Scientist: A lone phenylalanine sits on a strand in this site on Rhodotorula prefoldin subunit 2, beside helices bearing acidic and hydrophobic side chains.

The target is: MSSGKSKALTEQEIGVQVRQRQSELQSLVQKLTDLERDAEEHALVLETLQEASKTEPDRKCFRLVGGVLVERTVKDVAPQLESQFEQIKSLLETLTSQYKTKEASFAQWQRDNNVVIRQR

The starting minibinder is: SEREEMREEMREFAKKVKGMSEEEAEEAIKEFMKEFMERFKDVPESIVQMYLNIFFVLVMLLAKRR

This is the structural model for those sequences.
Amino acid sequence: MSSGKSKALTEQEIGVQVRQRQSELQSLVQKLTDLERDAEEHALVLETLQEASKTEPDRKCFRLVGGVLVERTVKDVAPQLESQFEQIKSLLETLTSQYKTKEASFAQWQRDNNVVIRQR
Amino acid sequence: SEREEMREEMREFAKKVKGMSEEEAEEAIKEFMKEFMERFKDVPESIVQMYLNIFFVLVMLLAKRR
Repeated sequence: MSSGKSKALTEQEIGVQVRQRQSELQSLVQKLTDLERDAEEHALVLETLQEASKTEPDRKCFRLVGGVLVERTVKDVAPQLESQFEQIKSLLETLTSQYKTKEASFAQWQRDNNVVIRQR
Repeated sequence: SEREEMREEMREFAKKVKGMSEEEAEEAIKEFMKEFMERFKDVPESIVQMYLNIFFVLVMLLAKRR
């Protein structure tokens, strides 16, 4: 299995690994932060759109499809935006799971190599 | 960040559209789209399209219907 204790890493190799693993975790945090913001934006638009769909279902709006603006109605766009919002939520779940896995892997690597990181 | 810049450009455009008729907003959206996509051409296209799709729905709802 991951029994790396029979091969000691040099101090340089430990430094490279720490930096790389921290960078990967930071990248995932940034992606999660961006997506959480995107989800908030979608939720606000969806609320407004769903209300308009009941009161002004034929109101003109546009979708960008393959670089082309396509005329649609509010009624047509609401389910499309709902689907996009669900995709964002699903990606958030996936990235959160990836973050937890990488965080646990880093913690295990630190134990296996007797690495102590002064972040506190 | 690039996302914050995109959001700021969109907010400024939304302020302009609030005073427009639907016809004026439609024309302004077409011009804005071309300029926005050129300015952020180094951002992955899927991200730019996501932002524009959400935004164009909101902007048309802000334009004066009557």

What kind of evidence do we have?

Colleague: The structures and every effect on binding come from computation, not experiment. Each design is compared with the reference, the best so far, and substitutions are always in the binder.

Scientist: Lys30, on helix 2, grazes the target's Leu69. Is Lys30Gln beneficial, detrimental or neutral?

Colleague: Neutral, as predicted. Glutamine rests against Leu69, but that contact apparently adds little. The starting design remains the reference.

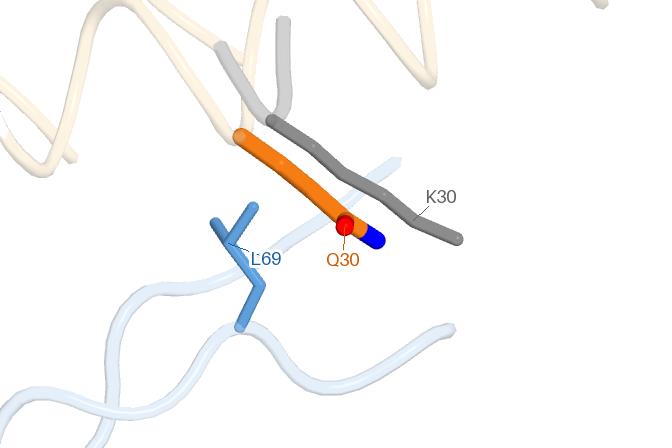
Lys30Gln near Leu69, with the old side chain gray, the new one orange and target residues blue. Throughout, dashed lines are the polar contacts of just the one model drawn; the text counts only contacts that most of the models share.

Scientist: Leu62, on helix 3, just brushes the target's Arg59. What's the verdict on Leu62Val?

Colleague: Predicted binding is about unchanged. Valine makes no lasting contact, suggesting a peripheral position. We keep leucine.

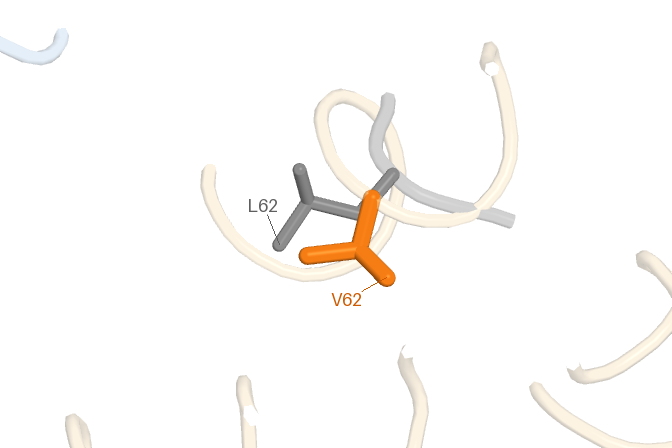
Leu62Val, with no target residue close enough to draw.

Scientist: On helix 1, Arg3 pairs with the target's Asp34 and Asp38, and Arg7 lies against its Arg37. Leu61, on helix 3, touches the target's Thr48, Leu49 and Arg59. Does Arg3Glu + Arg7Tyr + Leu61Phe gain or lose affinity?

Colleague: It loses predicted affinity and is dropped. No reliable pose emerges, so there are no new contacts to read. Glutamate facing aspartates could be repulsive, but any of the three may contribute.

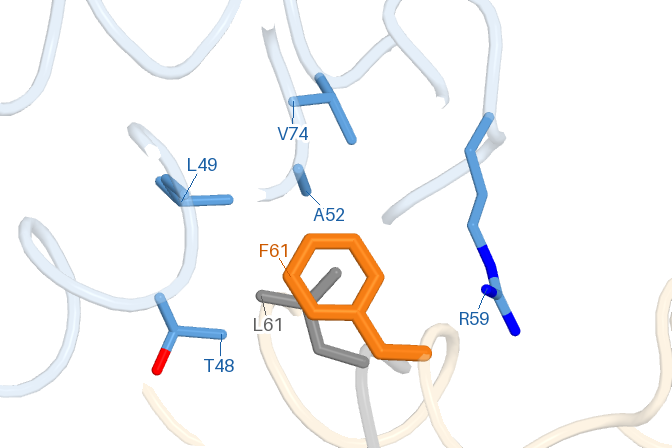
Leu61Phe, with the target's Thr48, Leu49, Ala52, Arg59 and Val74.

Scientist: Met10, on helix 1, has no stable contact with the target. Does Met10Arg favour or disfavour binding?

Colleague: It favours binding in the model. Arginine forms a salt bridge with the target's Glu41, probably putting an idle position to use on the acidic helix. This becomes the reference.

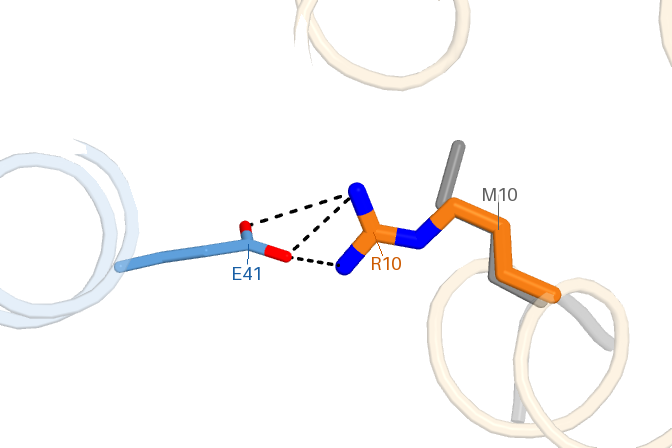
Met10Arg beside the target's Glu41.

Scientist: Ile29, on helix 2, meets the target's Phe62 and Leu69. Gln49, on helix 3, meets its Leu64, and the terminal Arg66 has no regular partner. Tighter or looser after Ile29Leu + Gln49Val + Arg66Asn?

Colleague: Predicted to be tighter, and all three carry forward. Leu29 only skims the same partners, Val49 still meets Leu64, and Asn66 stays free. These contacts don't explain the gain, or say which substitution provides it.

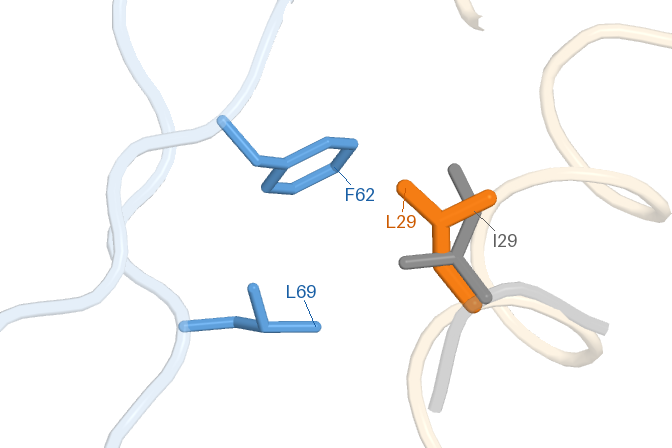
Ile29Leu, with the target's Phe62 and Leu69.

Scientist: Arg10 pairs with the target's Glu41, while Leu62 now makes no firm contact. How would you label Arg10Ile + Leu62Arg?

Colleague: Detrimental, by prediction, so the reference stands. Neither new side chain engages the target, and the binder's Leu58 leaves the target's Val45 and Thr48. Losing the salt bridge is a likely cause, though it isn't isolated here.

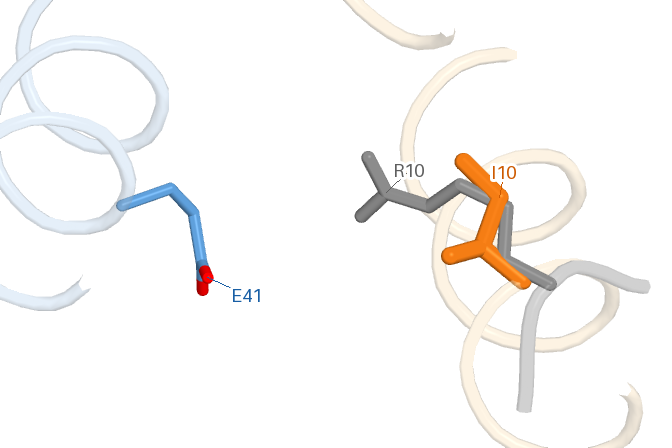
Arg10Ile near the target's Glu41.

Scientist: Glu26, on helix 2, pairs with the target's Lys60 and touches Phe62, with Glu71 nearby. Your verdict on Glu26Arg?

Colleague: Unfavourable, with weaker predicted binding. Arginine still touches Phe62, but the salt bridge is gone. Pairing with Lys60 seems to matter more than escaping Glu71's like charge, so glutamate stays.

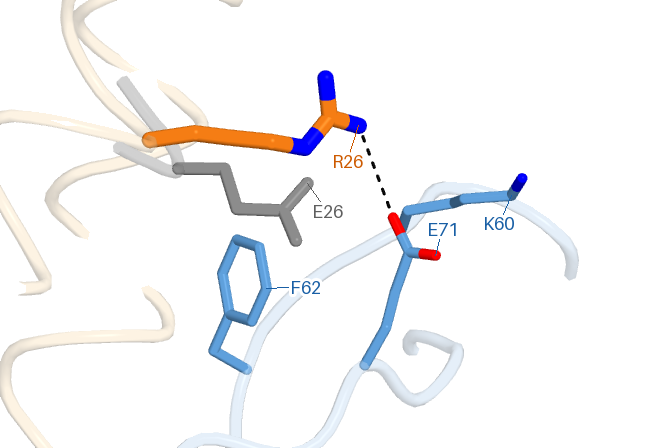
Glu26Arg among the target's Lys60, Phe62 and Glu71.

Scientist: Phe56, on helix 3, leans on the target's Leu69. Does Phe56His gain or lose affinity?

Colleague: It loses a great deal of predicted affinity and is set aside. Histidine keeps the Leu69 contact and even hydrogen-bonds to the target backbone at Phe62 and Arg63. Those bonds may not repay the cost of stripping water from a polar ring in hydrophobic surroundings.

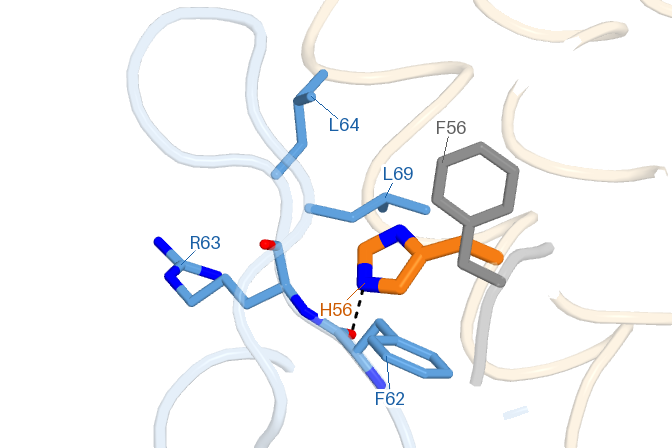
Phe56His, with the target's Phe62, Arg63, Leu64 and Leu69.

Scientist: Glu4, on helix 1, grazes the target's Arg37, and Val49 touches its Leu64. Leu61 meets its Ala52 and Arg59, with a backbone hydrogen bond to the latter. Does Glu4Leu + Val49Ile + Leu61Ile favour binding?

Colleague: It disfavours binding in the model, so none is kept. Leu4 is out of contact, Ile49 still meets Leu64, and Ile61 trades its old partners for the target's Thr48. Losing the hold on the Arg59 loop may contribute.

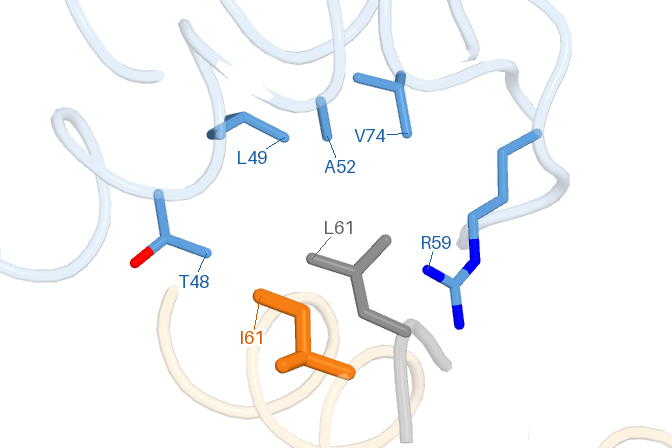
Leu61Ile, with the target's Thr48, Leu49, Ala52, Arg59 and Val74.

Scientist: Leu29 lightly contacts the target's Phe62 and Leu69. Tighter or looser after Leu29Met?

Colleague: Neither, really, in the prediction. Methionine settles against Phe62, so another flexible hydrophobic side chain seems to serve about as well. Leucine stays.

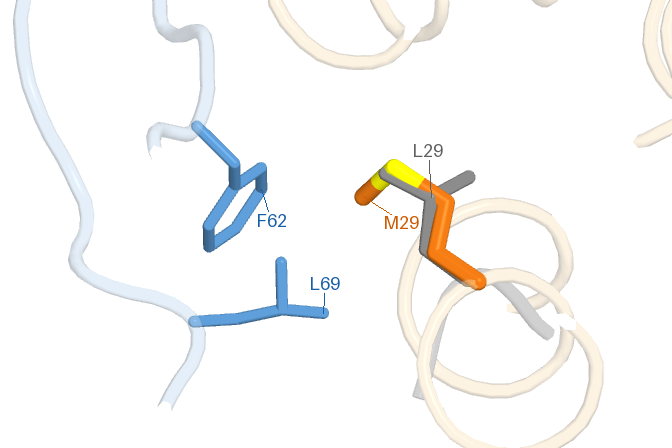
Leu29Met beside the target's Phe62 and Leu69.

Scientist: Tyr51, on helix 3, lies against the target's Asp38 and hydrogen-bonds to it. Is Tyr51His beneficial, detrimental or neutral?

Colleague: It's predicted to be detrimental, and isn't adopted. Histidine keeps the hydrogen bond but loses the close packing. The ring's size and hydrophobicity may matter more than that bond.

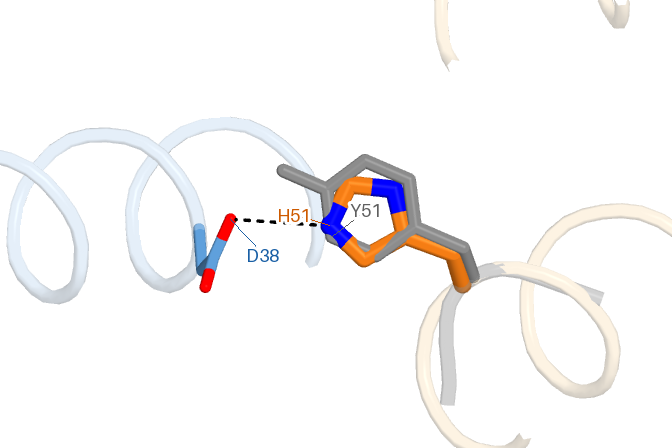
Tyr51His beside the target's Asp38.

Scientist: Arg10 pairs with the target's Glu41. On helix 3, Leu52 touches the target's Leu64, and Ile54 its His42, Val45 and Leu81. What's the verdict on Arg10Lys + Leu52Asp + Ile54His?

Colleague: Unfavourable: predicted binding weakens, and the reference holds. Lys10 preserves the salt bridge, but the pose shifts, Asp52 only brushes the target's Arg59, and His54 loses contact. Making the hydrophobic face polar probably hurts, though the effects can't be separated.

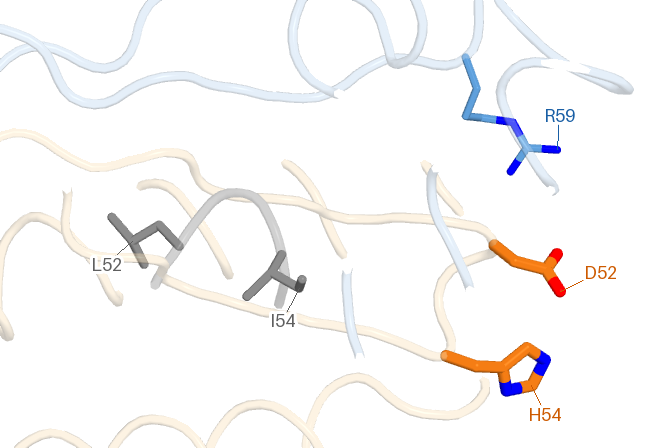
Ile54His and Leu52Asp with the target's Arg59, the old binder laid onto the new pose.

Scientist: Val57, on helix 3, sits against the target's Leu49 and Val77. Does Val57Ala gain or lose affinity?

Colleague: It gains predicted affinity and becomes the reference. Alanine touches the target's Leu49 and Leu81, and the binder's Phe56 now forms a backbone-to-backbone hydrogen bond with the target's Phe62. The smaller side chain may let the helix sit closer to that strand.

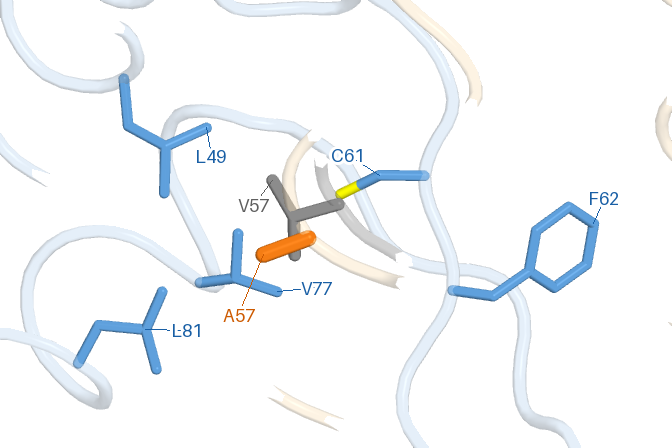
Val57Ala, with the target's Leu49, Cys61, Phe62, Val77 and Leu81.

Scientist: Ile54 now touches the target's Glu41, His42 and Val45. Does Ile54Trp favour or disfavour binding?

Colleague: The model strongly disfavours it, so we leave it behind. Tryptophan keeps those partners and reaches the target's Leu81, but the binder's Met50, Tyr51 and Asn53 each lose packing. The bulky ring probably pushes its neighbours off the surface.

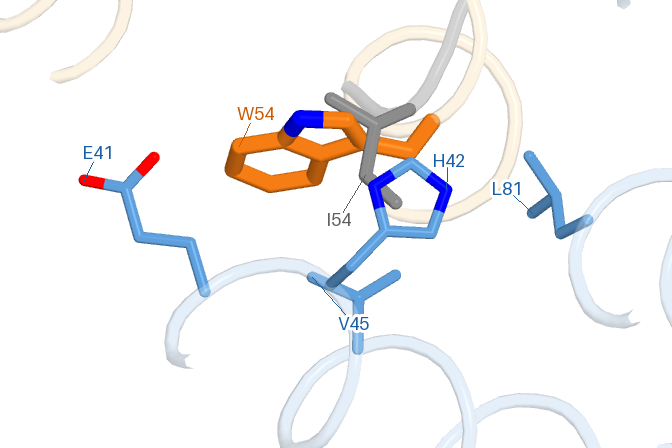
Ile54Trp among the target's Glu41, His42, Val45 and Leu81.

Scientist: Met50, on helix 3, covers the target's Asp38 and His42. Phe56 meets its Phe62 and Leu69, and Leu61 holds its Arg59. Tighter or looser after Met50Asn + Phe56Trp + Leu61Ile?

Colleague: Much looser, as modelled, and none carries forward. Asn50 disengages, Trp56 spreads onto the target's Arg63 and Leu64, and Ile61 moves to its Thr48 and Leu49. The backbone bonds from positions 56 and 61 disappear, which may be part of the cost.

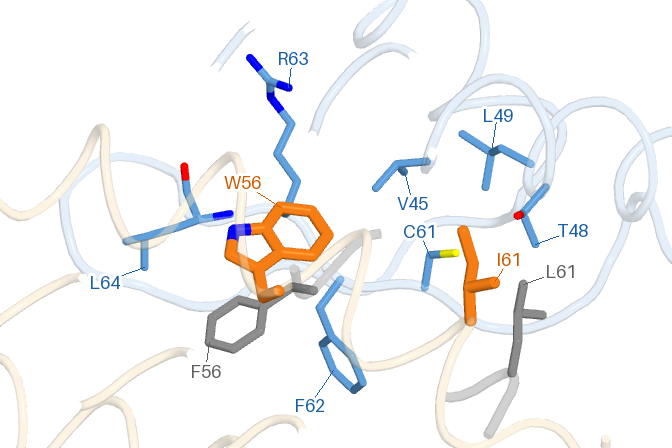
Leu61Ile and Phe56Trp, with target residues including Thr48, Leu49, Phe62 and Leu64.

Scientist: Tyr51 hydrogen-bonds to the target's Asp38, and Ile54 meets its Glu41, His42 and Val45. Which label fits Tyr51Phe + Ile54Leu?

Colleague: Beneficial, by prediction, making this the reference. Phe51 only skims Asp38, while Leu54 keeps the old contacts and adds the target's Leu81. The binder's Arg7 gains salt bridges to Asp38 and Glu41. Leucine may reach further without crowding, but neither substitution can take sole credit.

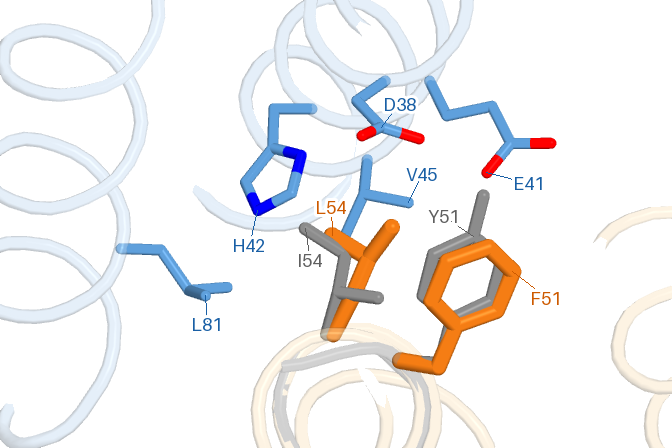
Ile54Leu and Tyr51Phe, with the target's Asp38, Glu41, His42, Val45 and Leu81.

Scientist: Arg3 pairs with the target's Asp34 and Asp38, Leu29 rests on its Phe62 and Leu69, and Phe51 grazes Asp38. Your verdict on Arg3Gln + Leu29Ile + Phe51Trp?

Colleague: Very unfavourable, with much weaker predicted binding, so the reference stays. Gln3 hydrogen-bonds to Asp34, Trp51 does so to Asp38, and Ile29 keeps only Phe62. The binder's Phe56 loses its backbone bond. Neutral hydrogen bonds may poorly replace salt bridges, though all three substitutions could contribute.

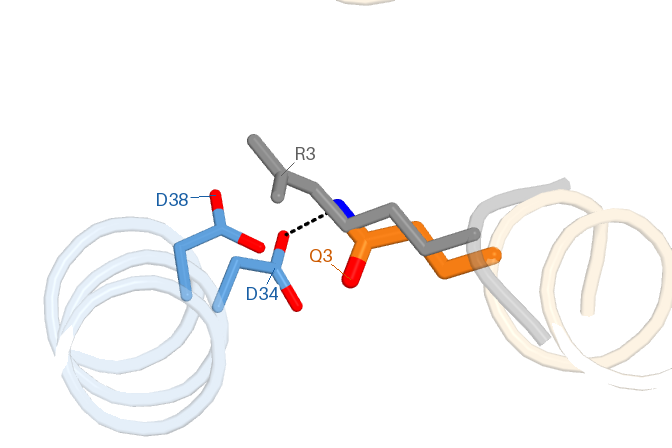
Arg3Gln near the target's Asp34 and Asp38.

Scientist: From those same contacts at Arg3 and Leu29, does Arg3Asn + Leu29Met gain or lose affinity?

Colleague: It's expected to lose affinity, and is dropped. Asn3 hardly reaches the target's Asp34, and Met29 touches only its Phe62. Leu29Met alone was neutral on an earlier reference, which makes the loss of arginine the likelier cause.

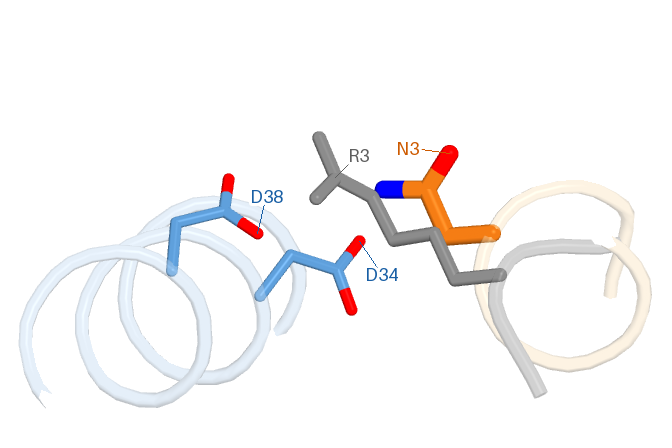
Arg3Asn near the target's Asp34 and Asp38.

Scientist: Arg7 pairs with the target's Asp38 and Glu41 but lies against the like-charged Arg37. Does Arg7Glu favour or disfavour binding?

Colleague: It strongly disfavours predicted binding, so arginine stays. Glutamate pairs with Arg37 but faces Glu41's negative charge, and the binder's Arg3 and Glu4 lose their bridges to the target's Asp34 and Arg37, respectively. The patch's overall acidity seems to outweigh that arginine.

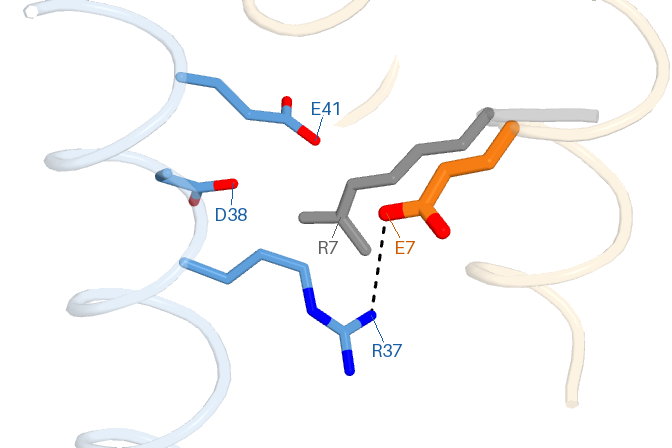
Arg7Glu among the target's Arg37, Asp38 and Glu41.

Scientist: Which design comes out best overall?

Colleague: The one carrying Met10Arg + Ile29Leu + Gln49Val + Tyr51Phe + Ile54Leu + Val57Ala + Arg66Asn. Its predicted binding is far better than the starting design's, with a confidently modelled interface.

Its sequence is: SEREEMREERREFAKKVKGMSEEEAEEALKEFMKEFMERFKDVPESIVVMFLNLFFALVMLLAKRN

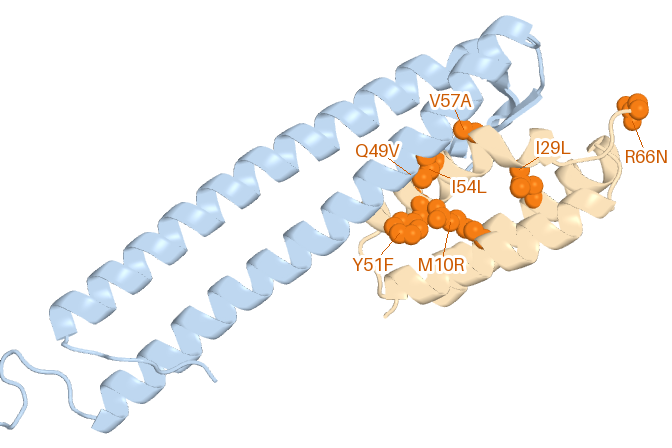
The final complex, with the target pale blue, the binder pale orange and side chains that differ from the start as orange spheres.

Scientist: So what does this target want from a binder?

Colleague: The predictions favour arginines at binder positions 3, 7 and 10, facing the target's Asp34, Asp38 and Glu41. Elsewhere the charges reverse: the binder's Glu4, Glu22 and Glu26 pair with the target's Arg37, Arg59 and Lys60, though only Glu26 is tested alone.

Between those charges, they favour hydrophobic side chains of the right size. The binder's Leu54 fits against the target's His42, Val45 and Leu81, and the small Ala57 against its Leu49. Phe56, with leucine or methionine at 29, covers the target's Phe62 region. Phenylalanine at 51 is accommodated without a hydrogen bond, and the binder's Met50 and Leu61 persist, with Leu61 bonding through its backbone to the target's Arg59.

The predictions argue against reversing the charge at 7 or 26, removing it at 3, putting histidine at 51 or 56, or placing tryptophan at 54. Extra contacts alone don't ensure better predicted binding, so favour side chains that match the local charge and leave their neighbours seated.